# Nanobody substitutions against a Caulobacteraceae carrier domain

The target was a carrier domain-containing protein from Caulobacteraceae, possibly one domain of a longer chain. The site was a largely helical surface, with hydrophobic side chains bordered by polar groups and loops.

Target sequence: MIAEQRRAACDPRIDGIVQGLLAKRGRPAVTDLDQDLNEAGLTSVDMVNLMLAVEGEFDIEIPAALMKPEHFRTLRAIEALVAKVTAA

Starting nanobody: QVQLVETGGGSVQAGDSLTLSCAASERTSIIIVIGWYRQVPGKEREPVAALEVWGGKANYADSVEGRFTISRDNAKNTMYLRMSSLKPEDTAVYYCAADTLSRSRSYEYYWGQGTQVTVSS

A model of the two together, with the target as the first chain:
């Protein structure tokens, strides 16, 4: 349990945003970085809120061309997107 | 701002099939649901089919379930309504519609111009 929380693959800020949205829906935490977040219980409205929360947390503006469901479908995808935007 | 453009309407006979298309323009508002409504003159618009963009789940009005299929081509940003086993009571103007959410978290609704579908006996 605790070892999974320490995995370097997921930024704690991204993890916190996603788990917070899941908790608001009464859903269990997601530990698999490749779990489909829609299947885990997040809605399309949650996806939009997720996108906006990520922008606020990382102080970035995600280009409109990248604000697509595929970039926010999993924890891994979100982390990859943030890395891409911040490297630019 | 989202612009929706319908194509594919026309006149057919009962039992025929017809496919409607809806092309959505790229904008700053995020589309969360996209679908079809229809309207017979003198009546209220009624929902026909809707697709939740993120989850890909489709919902249908009881009157068309099993006959109509909604689908999306992600590469072309285009949604389709395949209508089979058409009946005269399917005659209506069909509108593409989108529920969107802006960056300020305001819900916005957009409608296409409509395309006529006429089904003769």
């Amino acid at each position: 349990m605790i070892a999974e929380q320490r995995r370097a693959a997921c930024d704690p800020r991204i993890d916190g945003i996603v788990q917070g949205l899941l908790a608001k829906r009464g859903r269990p935490a997601v530990t698999d970085l490749d779990q489909d977040l829609n299947e885990a219980g997040l809605t399309s409205v949650d996806m939009v809120n997720l996108m906006l929360a990520v922008e606020g947390e990382f102080d970035i503006e995600i280009p409109a061309a990248l604000m697509k469901p595929e970039h926010f479908r999993t924890l891994r995808a979100i982390e990859a997107l943030v890395a891409k935007v911040t490297a630019a | 701002q989202v612009q929706l453009v319908e194509t594919g309407g026309g006149s057919v006979q009962a039992g025929d099939s017809l496919t409607l298309s809806c092309a959505a323009s790229e904008r700053t508002s995020i589309i969360i649901v996209i679908g079809w409504y229809r309207q017979v003159p003198g009546k209220e618009r009624e929902p026909v089919a809707a697709l939740e963009v993120w989850g890909g789940k489709a919902n249908y009005a009881d009157s068309v379930e099993g006959r109509f299929t909604i689908s999306r081509d992600n590469a072309k940003n285009t949604m389709y309504l395949r209508m089979s086993s058409l009946k005269p009571e399917d005659t209506a103007v069909y509108y593409c519609a989108a529920d969107t959410l802006s960056r300020s978290r305001s819900y916005e609704y957009y409608w296409g111009q409509g395309t006529q579908v006429t089904v003769s006996s």

All structures and outcomes here were computed, and none was checked by experiment. Numbering ran sequentially along each chain, without an antibody scheme. Each mutant was built on and compared with the template, the best design so far.

Initially, binder Ile30, Ile32 and Leu101 covered a patch comprising target Ser44, Val48, Met51 and Met67. Binder Trp54 lay against target Met47, Pro69 and their neighbours, while binder Arg103 formed a salt bridge with target Glu55.

## p.Ile30Leu and p.Trp54Thr

With these substitutions, the binder was predicted to grip the target worse. No reliable pose emerged. Threonine probably could not fill the space of the CDR2 tryptophan, though the CDR1 change was not tested separately.

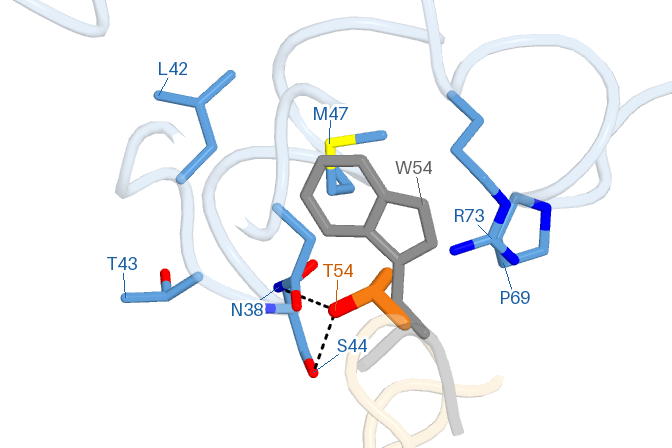
p.Trp54Thr near target Ser44, Met47 and Pro69, with the old side chain gray, the new one orange and target residues blue. These views use one predicted model apiece and draw its polar contacts as dashes; a bond that most other predictions lack is treated as absent in the text.

## p.Trp54Ile and p.Tyr107Phe

This mutant was dropped for weaker predicted binding, and could not be placed confidently. Binder Tyr107 had only grazed target Val45, so losing the broad tryptophan ring seemed the likelier cause.

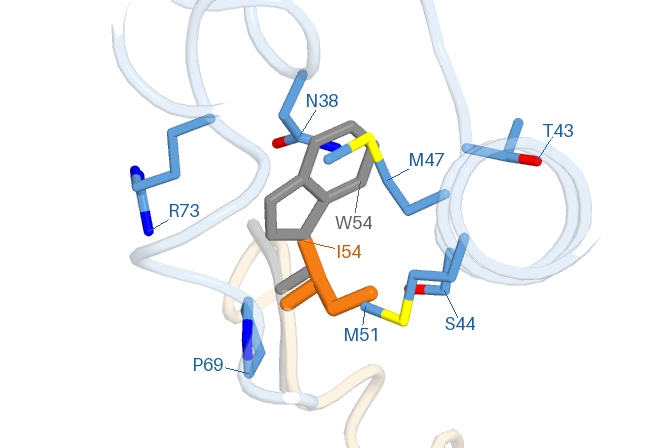
p.Trp54Ile near target Ser44, Met47 and Pro69.

## p.Trp54Tyr and p.Arg103Lys

In the model, this pair made the binder less sticky. Aromatic character and positive charge were preserved, yet the pose became uncertain. Binder Arg103 had engaged target Leu52, Glu55 and the Ile62 backbone, which lysine might struggle to do simultaneously. Either substitution could have been responsible.

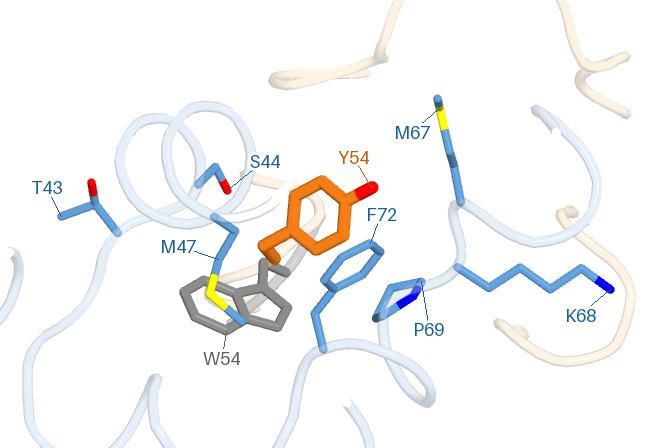
p.Trp54Tyr near target Met47, Pro69 and Phe72.

## p.Trp54Met

This substitution was flagged for a predicted affinity loss. Replacing binder Trp54 alone left no dependable pose. Methionine is hydrophobic but flexible, suggesting that the surface around target Met47 and Pro69 favored a large, rigid ring.

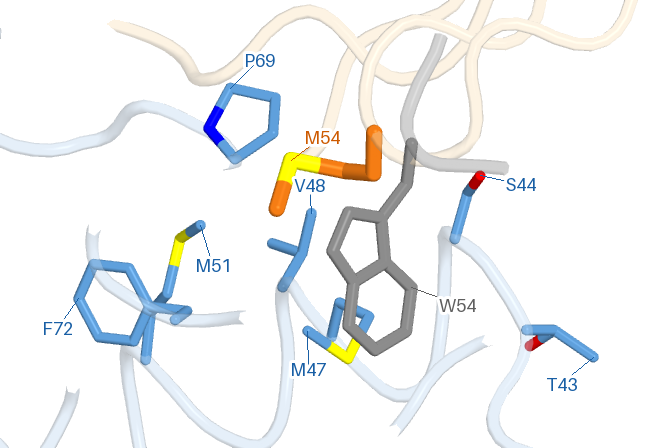
p.Trp54Met near target Met47, Val48 and Pro69.

## p.Ile30Leu and p.Ile32Thr

With these substitutions, the modelled grip was about the same, and the template stayed. Binder Leu30 kept target Val48 but traded Met51 and Met67 for Leu52. Binder Thr32 reached beyond target Ser44 to Val45 and Val48. Binder Trp54 rearranged its packing and lost its backbone hydrogen bond to target Arg73, so gains and losses may have cancelled.

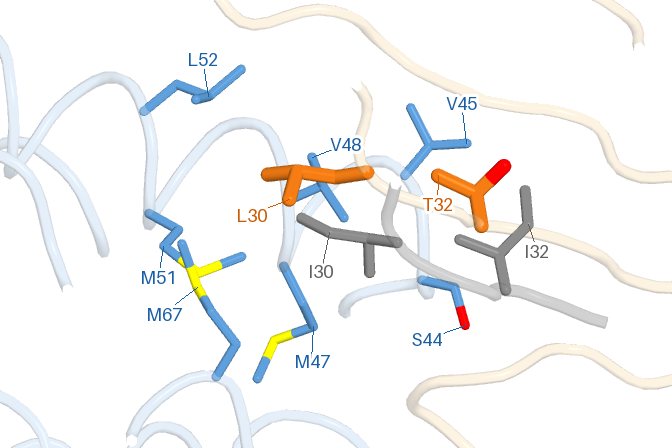
p.Ile30Leu and p.Ile32Thr near target Ser44, Val48 and Leu52.

## p.Ile32Phe and p.Leu101Asp

This mutant was discarded, with worse computed binding. Its placement was unresolved. Phenylalanine may have crowded target Ser44, while aspartate would bring charge to target Val48, where leucine had offered a hydrophobic match.

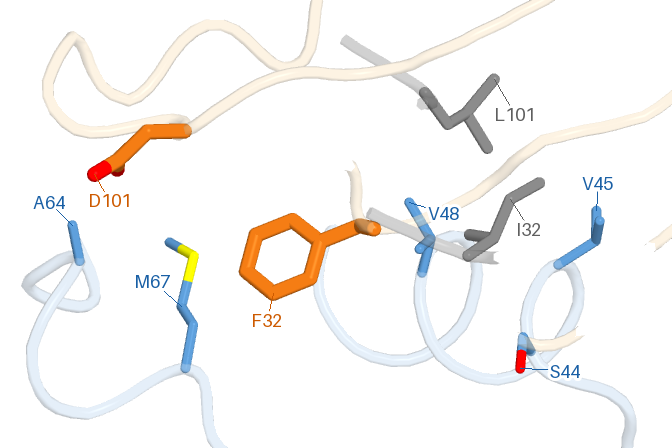
p.Ile32Phe and p.Leu101Asp near target Ser44, Val45 and Val48.

## p.Gly55Val

This substitution rendered the binder far stickier in the prediction, and the mutant became the template. Glycine had only brushed target Asn38. Valine packed against target Asn38 and Thr43 and made a backbone hydrogen bond to Ser44. Its branched side chain plausibly both filled space and restrained CDR2.

The pose also shifted. Binder Ile32 and Trp54 gained contact with target Val48, while binder Arg103 left target Leu52.

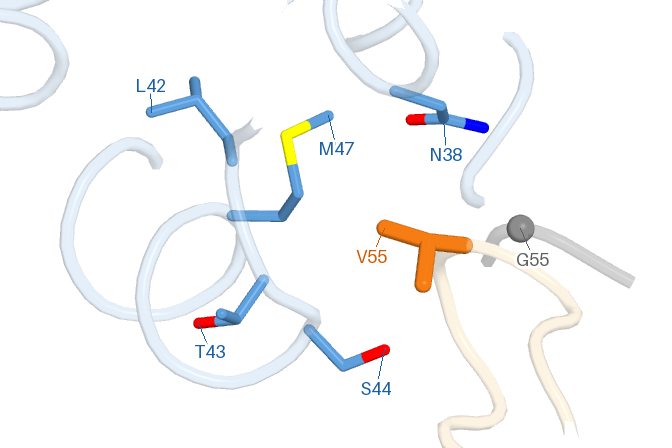
p.Gly55Val near target Asn38, Thr43 and Ser44.

## p.Val55Tyr

The flag here was a predicted affinity loss. Tyrosine kept valine's contacts and added target Met47, so the contacts did not explain the decline. Binder Val55 stayed.

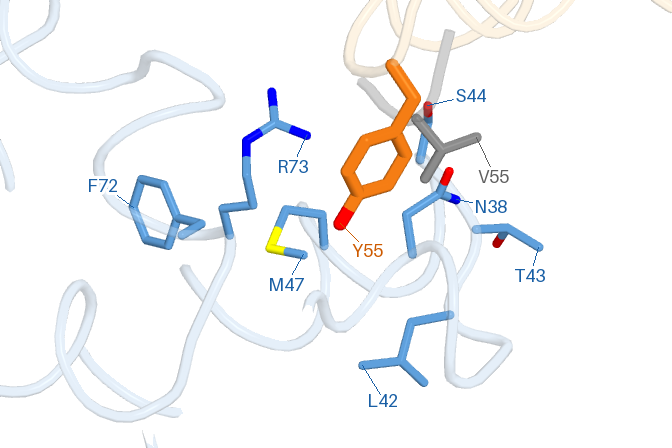
p.Val55Tyr near target Asn38, Thr43, Ser44 and Met47.

## p.Gly56Asp and p.Ala58Arg

With this pair, the binder was expected to grip better, and both substitutions were carried forward. Neither position had held a steady contact, and afterwards binder Asp56 merely skimmed target Asn38. An indirect effect on CDR2 shape or charge was possible, but neither substitution could be credited alone.

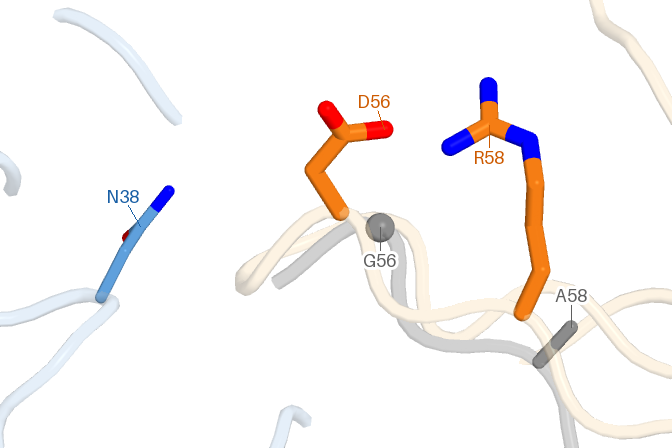
p.Gly56Asp and p.Ala58Arg with target Asn38.

## p.Ile30Ser and p.Tyr107Ser

This mutant was rejected for far weaker predicted binding. In the template, binder Ile30 rested on target Val48 and Met67, while binder Tyr107 covered target Val48 and Leu52 and hydrogen-bonded to Asn49. The small, polar serines gave no trustworthy pose, probably because hydrophobic cover was lost.

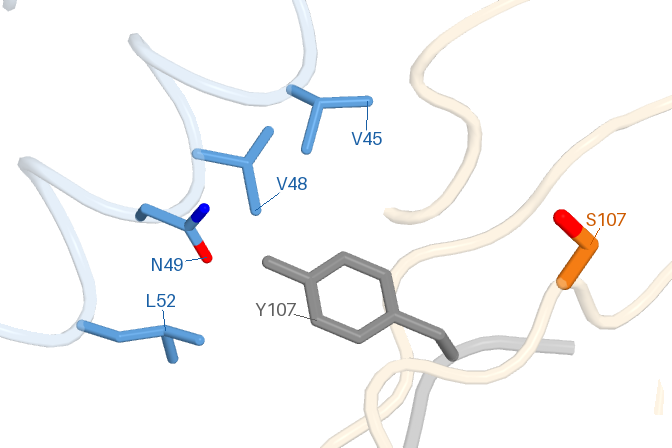
p.Tyr107Ser, laid onto the template's pose, near target Val48, Asn49 and Leu52.

## p.Ile30Leu and p.Tyr107Phe

These substitutions left the modelled binder about as sticky as before and were not kept. Binder Leu30 made only glancing contacts. Binder Phe107 lost the hydrogen bond to target Asn49 but still covered Val48 and Leu52, suggesting that the ring mattered more than its hydroxyl.

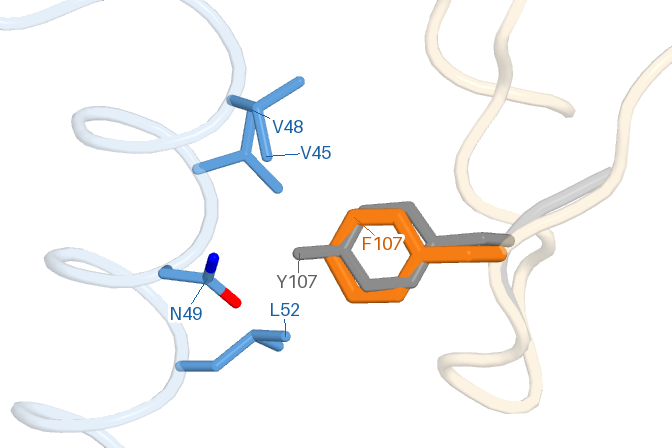
p.Tyr107Phe near target Val48, Asn49 and Leu52.

## p.Leu101Glu

This substitution drew a flag for a large predicted affinity loss. Like leucine, glutamate lay against target Val48 and Leu52, where burying its charge was probably costly. Binder Glu52 and Val53 also lost hydrogen bonds to target Ser44, although binder Ile32 gained one.

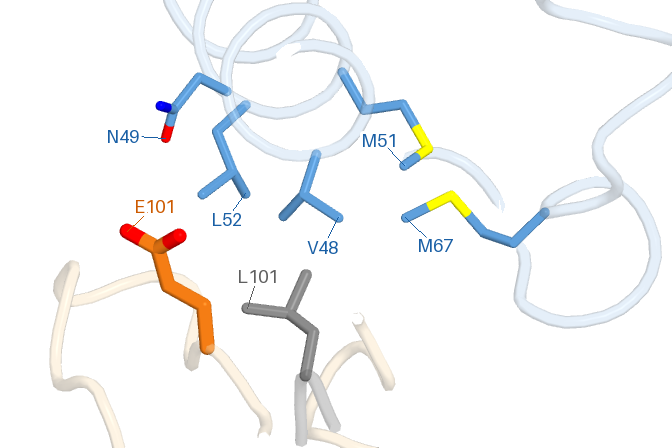
p.Leu101Glu near target Val48 and Leu52.

## p.Trp54Tyr and p.Leu101Pro

With this pair, the computed grip was far worse. No convincing pose remained. Binder Trp54 had stretched from target Ser44, Met47 and Val48 to Met67, Lys68, Pro69 and Phe72. Tyrosine offered a smaller ring, and proline may have bent CDR3 away from target Val48 and Leu52.

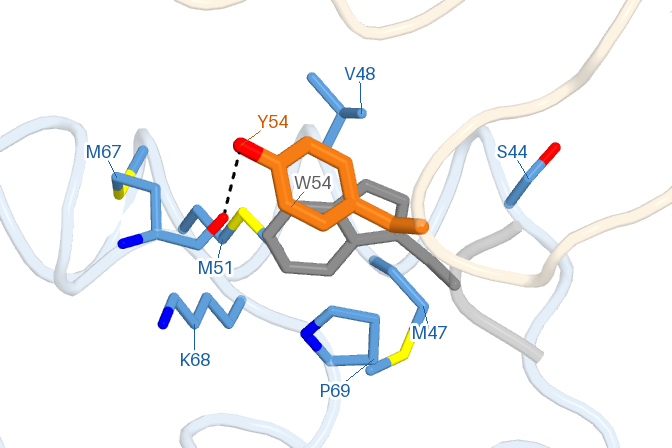
p.Trp54Tyr near target Met47, Met67 and Pro69.

## p.Arg27Ala and p.Asp99Glu

This mutant was dropped, with much poorer predicted binding. Direct changes were small: binder Ala27 newly grazed target Ala64, and binder position 99 lost its faint contact with target Val45. Elsewhere, the salt bridge to target Glu55 passed from binder Arg105 to Arg103, and binder Val53 lost its backbone hydrogen bond to target Ser44. The harm may therefore have been indirect.

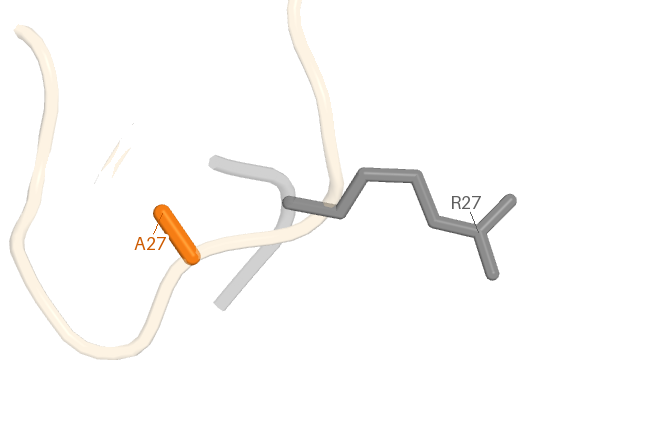
p.Arg27Ala, with no target residue close enough to draw.

## p.Asp99Pro

Proline made the binder far less sticky in the model. The light contact with target Val45 vanished, and target Glu55 again switched from binder Arg105 to Arg103. Binder Glu52 and Val55 lost hydrogen bonds to target Ser44, suggesting that a CDR3 disturbance had spread to CDR2.

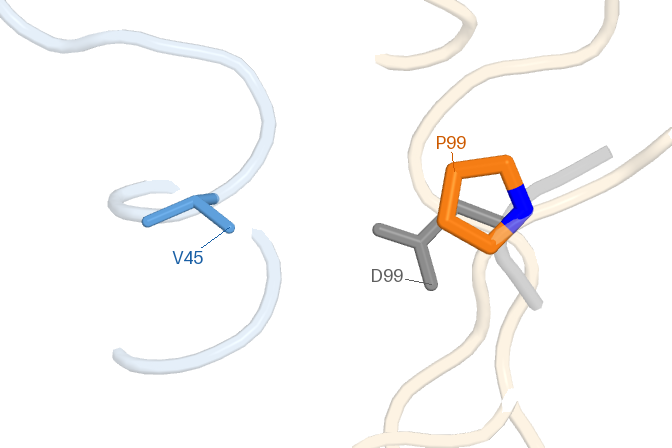
p.Asp99Pro with target Val45.

## p.Asp99Leu and p.Arg103Pro

This pair was flagged for a predicted affinity gain and entered the template. Binder Leu99 only brushed target Val45, as aspartate had, and binder position 103 had no steady contact before or after. Binder Arg105 lost its packing against target Met67 but kept Glu55. The contacts did not explain the gain. Stiffening CDR3 or removing a competing arginine might have helped, but neither substitution was isolated.

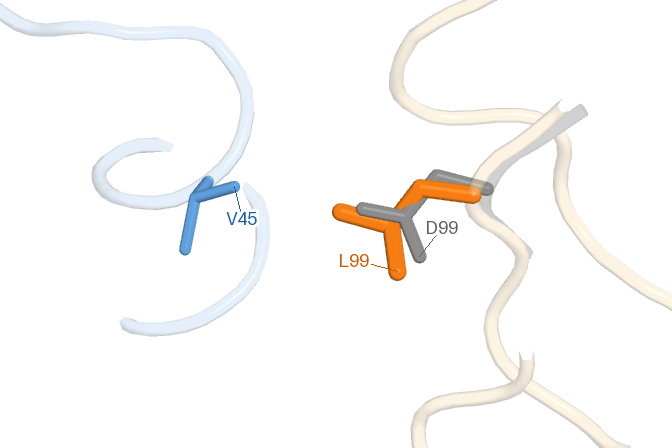
p.Asp99Leu with target Val45.

## p.Leu101His and p.Arg105Ser

This mutant was set aside for far worse computed binding. It had no well-defined pose. Binder Arg105 had engaged target Leu52, Glu55 and the Ile62 backbone, and serine lacked its reach and charge. The polar histidine may also have suited target Val48 and Leu52 poorly.

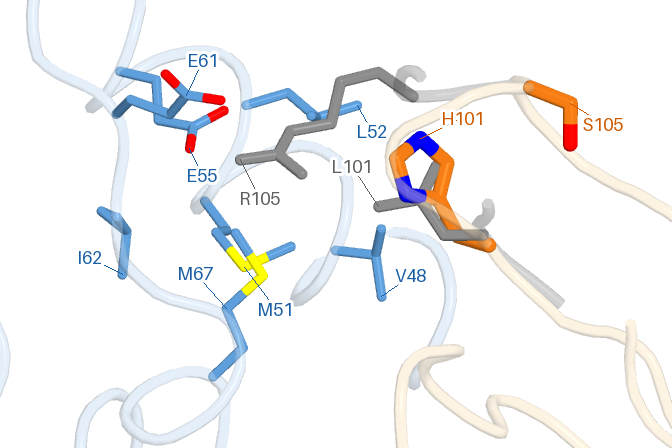
p.Leu101His and p.Arg105Ser near target Val48, Leu52, Glu55 and Ile62.

## p.Ile31Pro and p.Glu108Arg

With these substitutions, the predicted grip was about the same, and the template stayed. Neither position steadily touched the target before or after, and binder Glu52 merely rearranged its contacts with target Ser44.

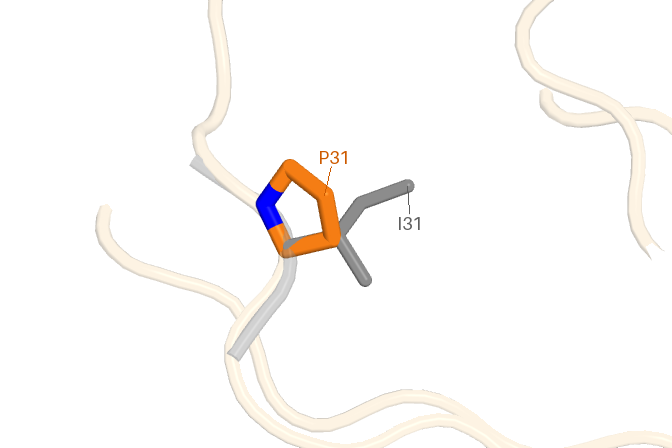
p.Ile31Pro, with no target residue close enough to draw.

## The resulting design and the target's preferences

The best design carried p.Gly55Val, p.Gly56Asp, p.Ala58Arg, p.Asp99Leu and p.Arg103Pro. It had a confidently modelled interface and was predicted to bind far better than the start.

Final sequence: QVQLVETGGGSVQAGDSLTLSCAASERTSIIIVIGWYRQVPGKEREPVAALEVWVDKRNYADSVEGRFTISRDNAKNTMYLRMSSLKPEDTAVYYCAALTLSPSRSYEYYWGQGTQVTVSS

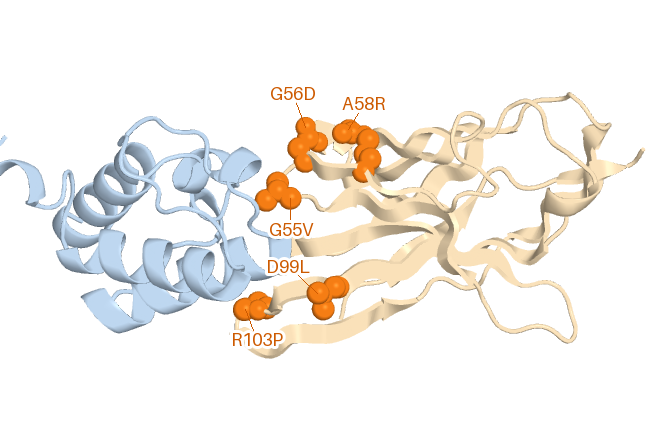
The final complex, with the target pale blue, the binder pale orange and side chains that differ from the start as orange spheres.

The predictions favored a CDR2 whose residues 52 to 55 hydrogen-bonded through their backbone to target Ser44. Binder position 54 preferred tryptophan, spanning target Met47 and Pro69, and binder position 55 preferred compact valine over glycine or tyrosine.

They also favored hydrophobic cover over target Val48, Leu52 and Met67, supplied by binder Ile30, Ile32, Leu101 and an aromatic ring at 107. Leucine at 30 was tolerated, as was threonine at 32 in the starting design. At the edge, the long, positive binder Arg105 paired with target Glu55.

The changes to avoid were replacing binder Trp54, putting charge at 101, and disturbing CDR3 in ways that cost hydrogen bonds to target Ser44. Serines at binder positions 30, 105 and 107 also looked unfavorable, although each was tested only in a pair.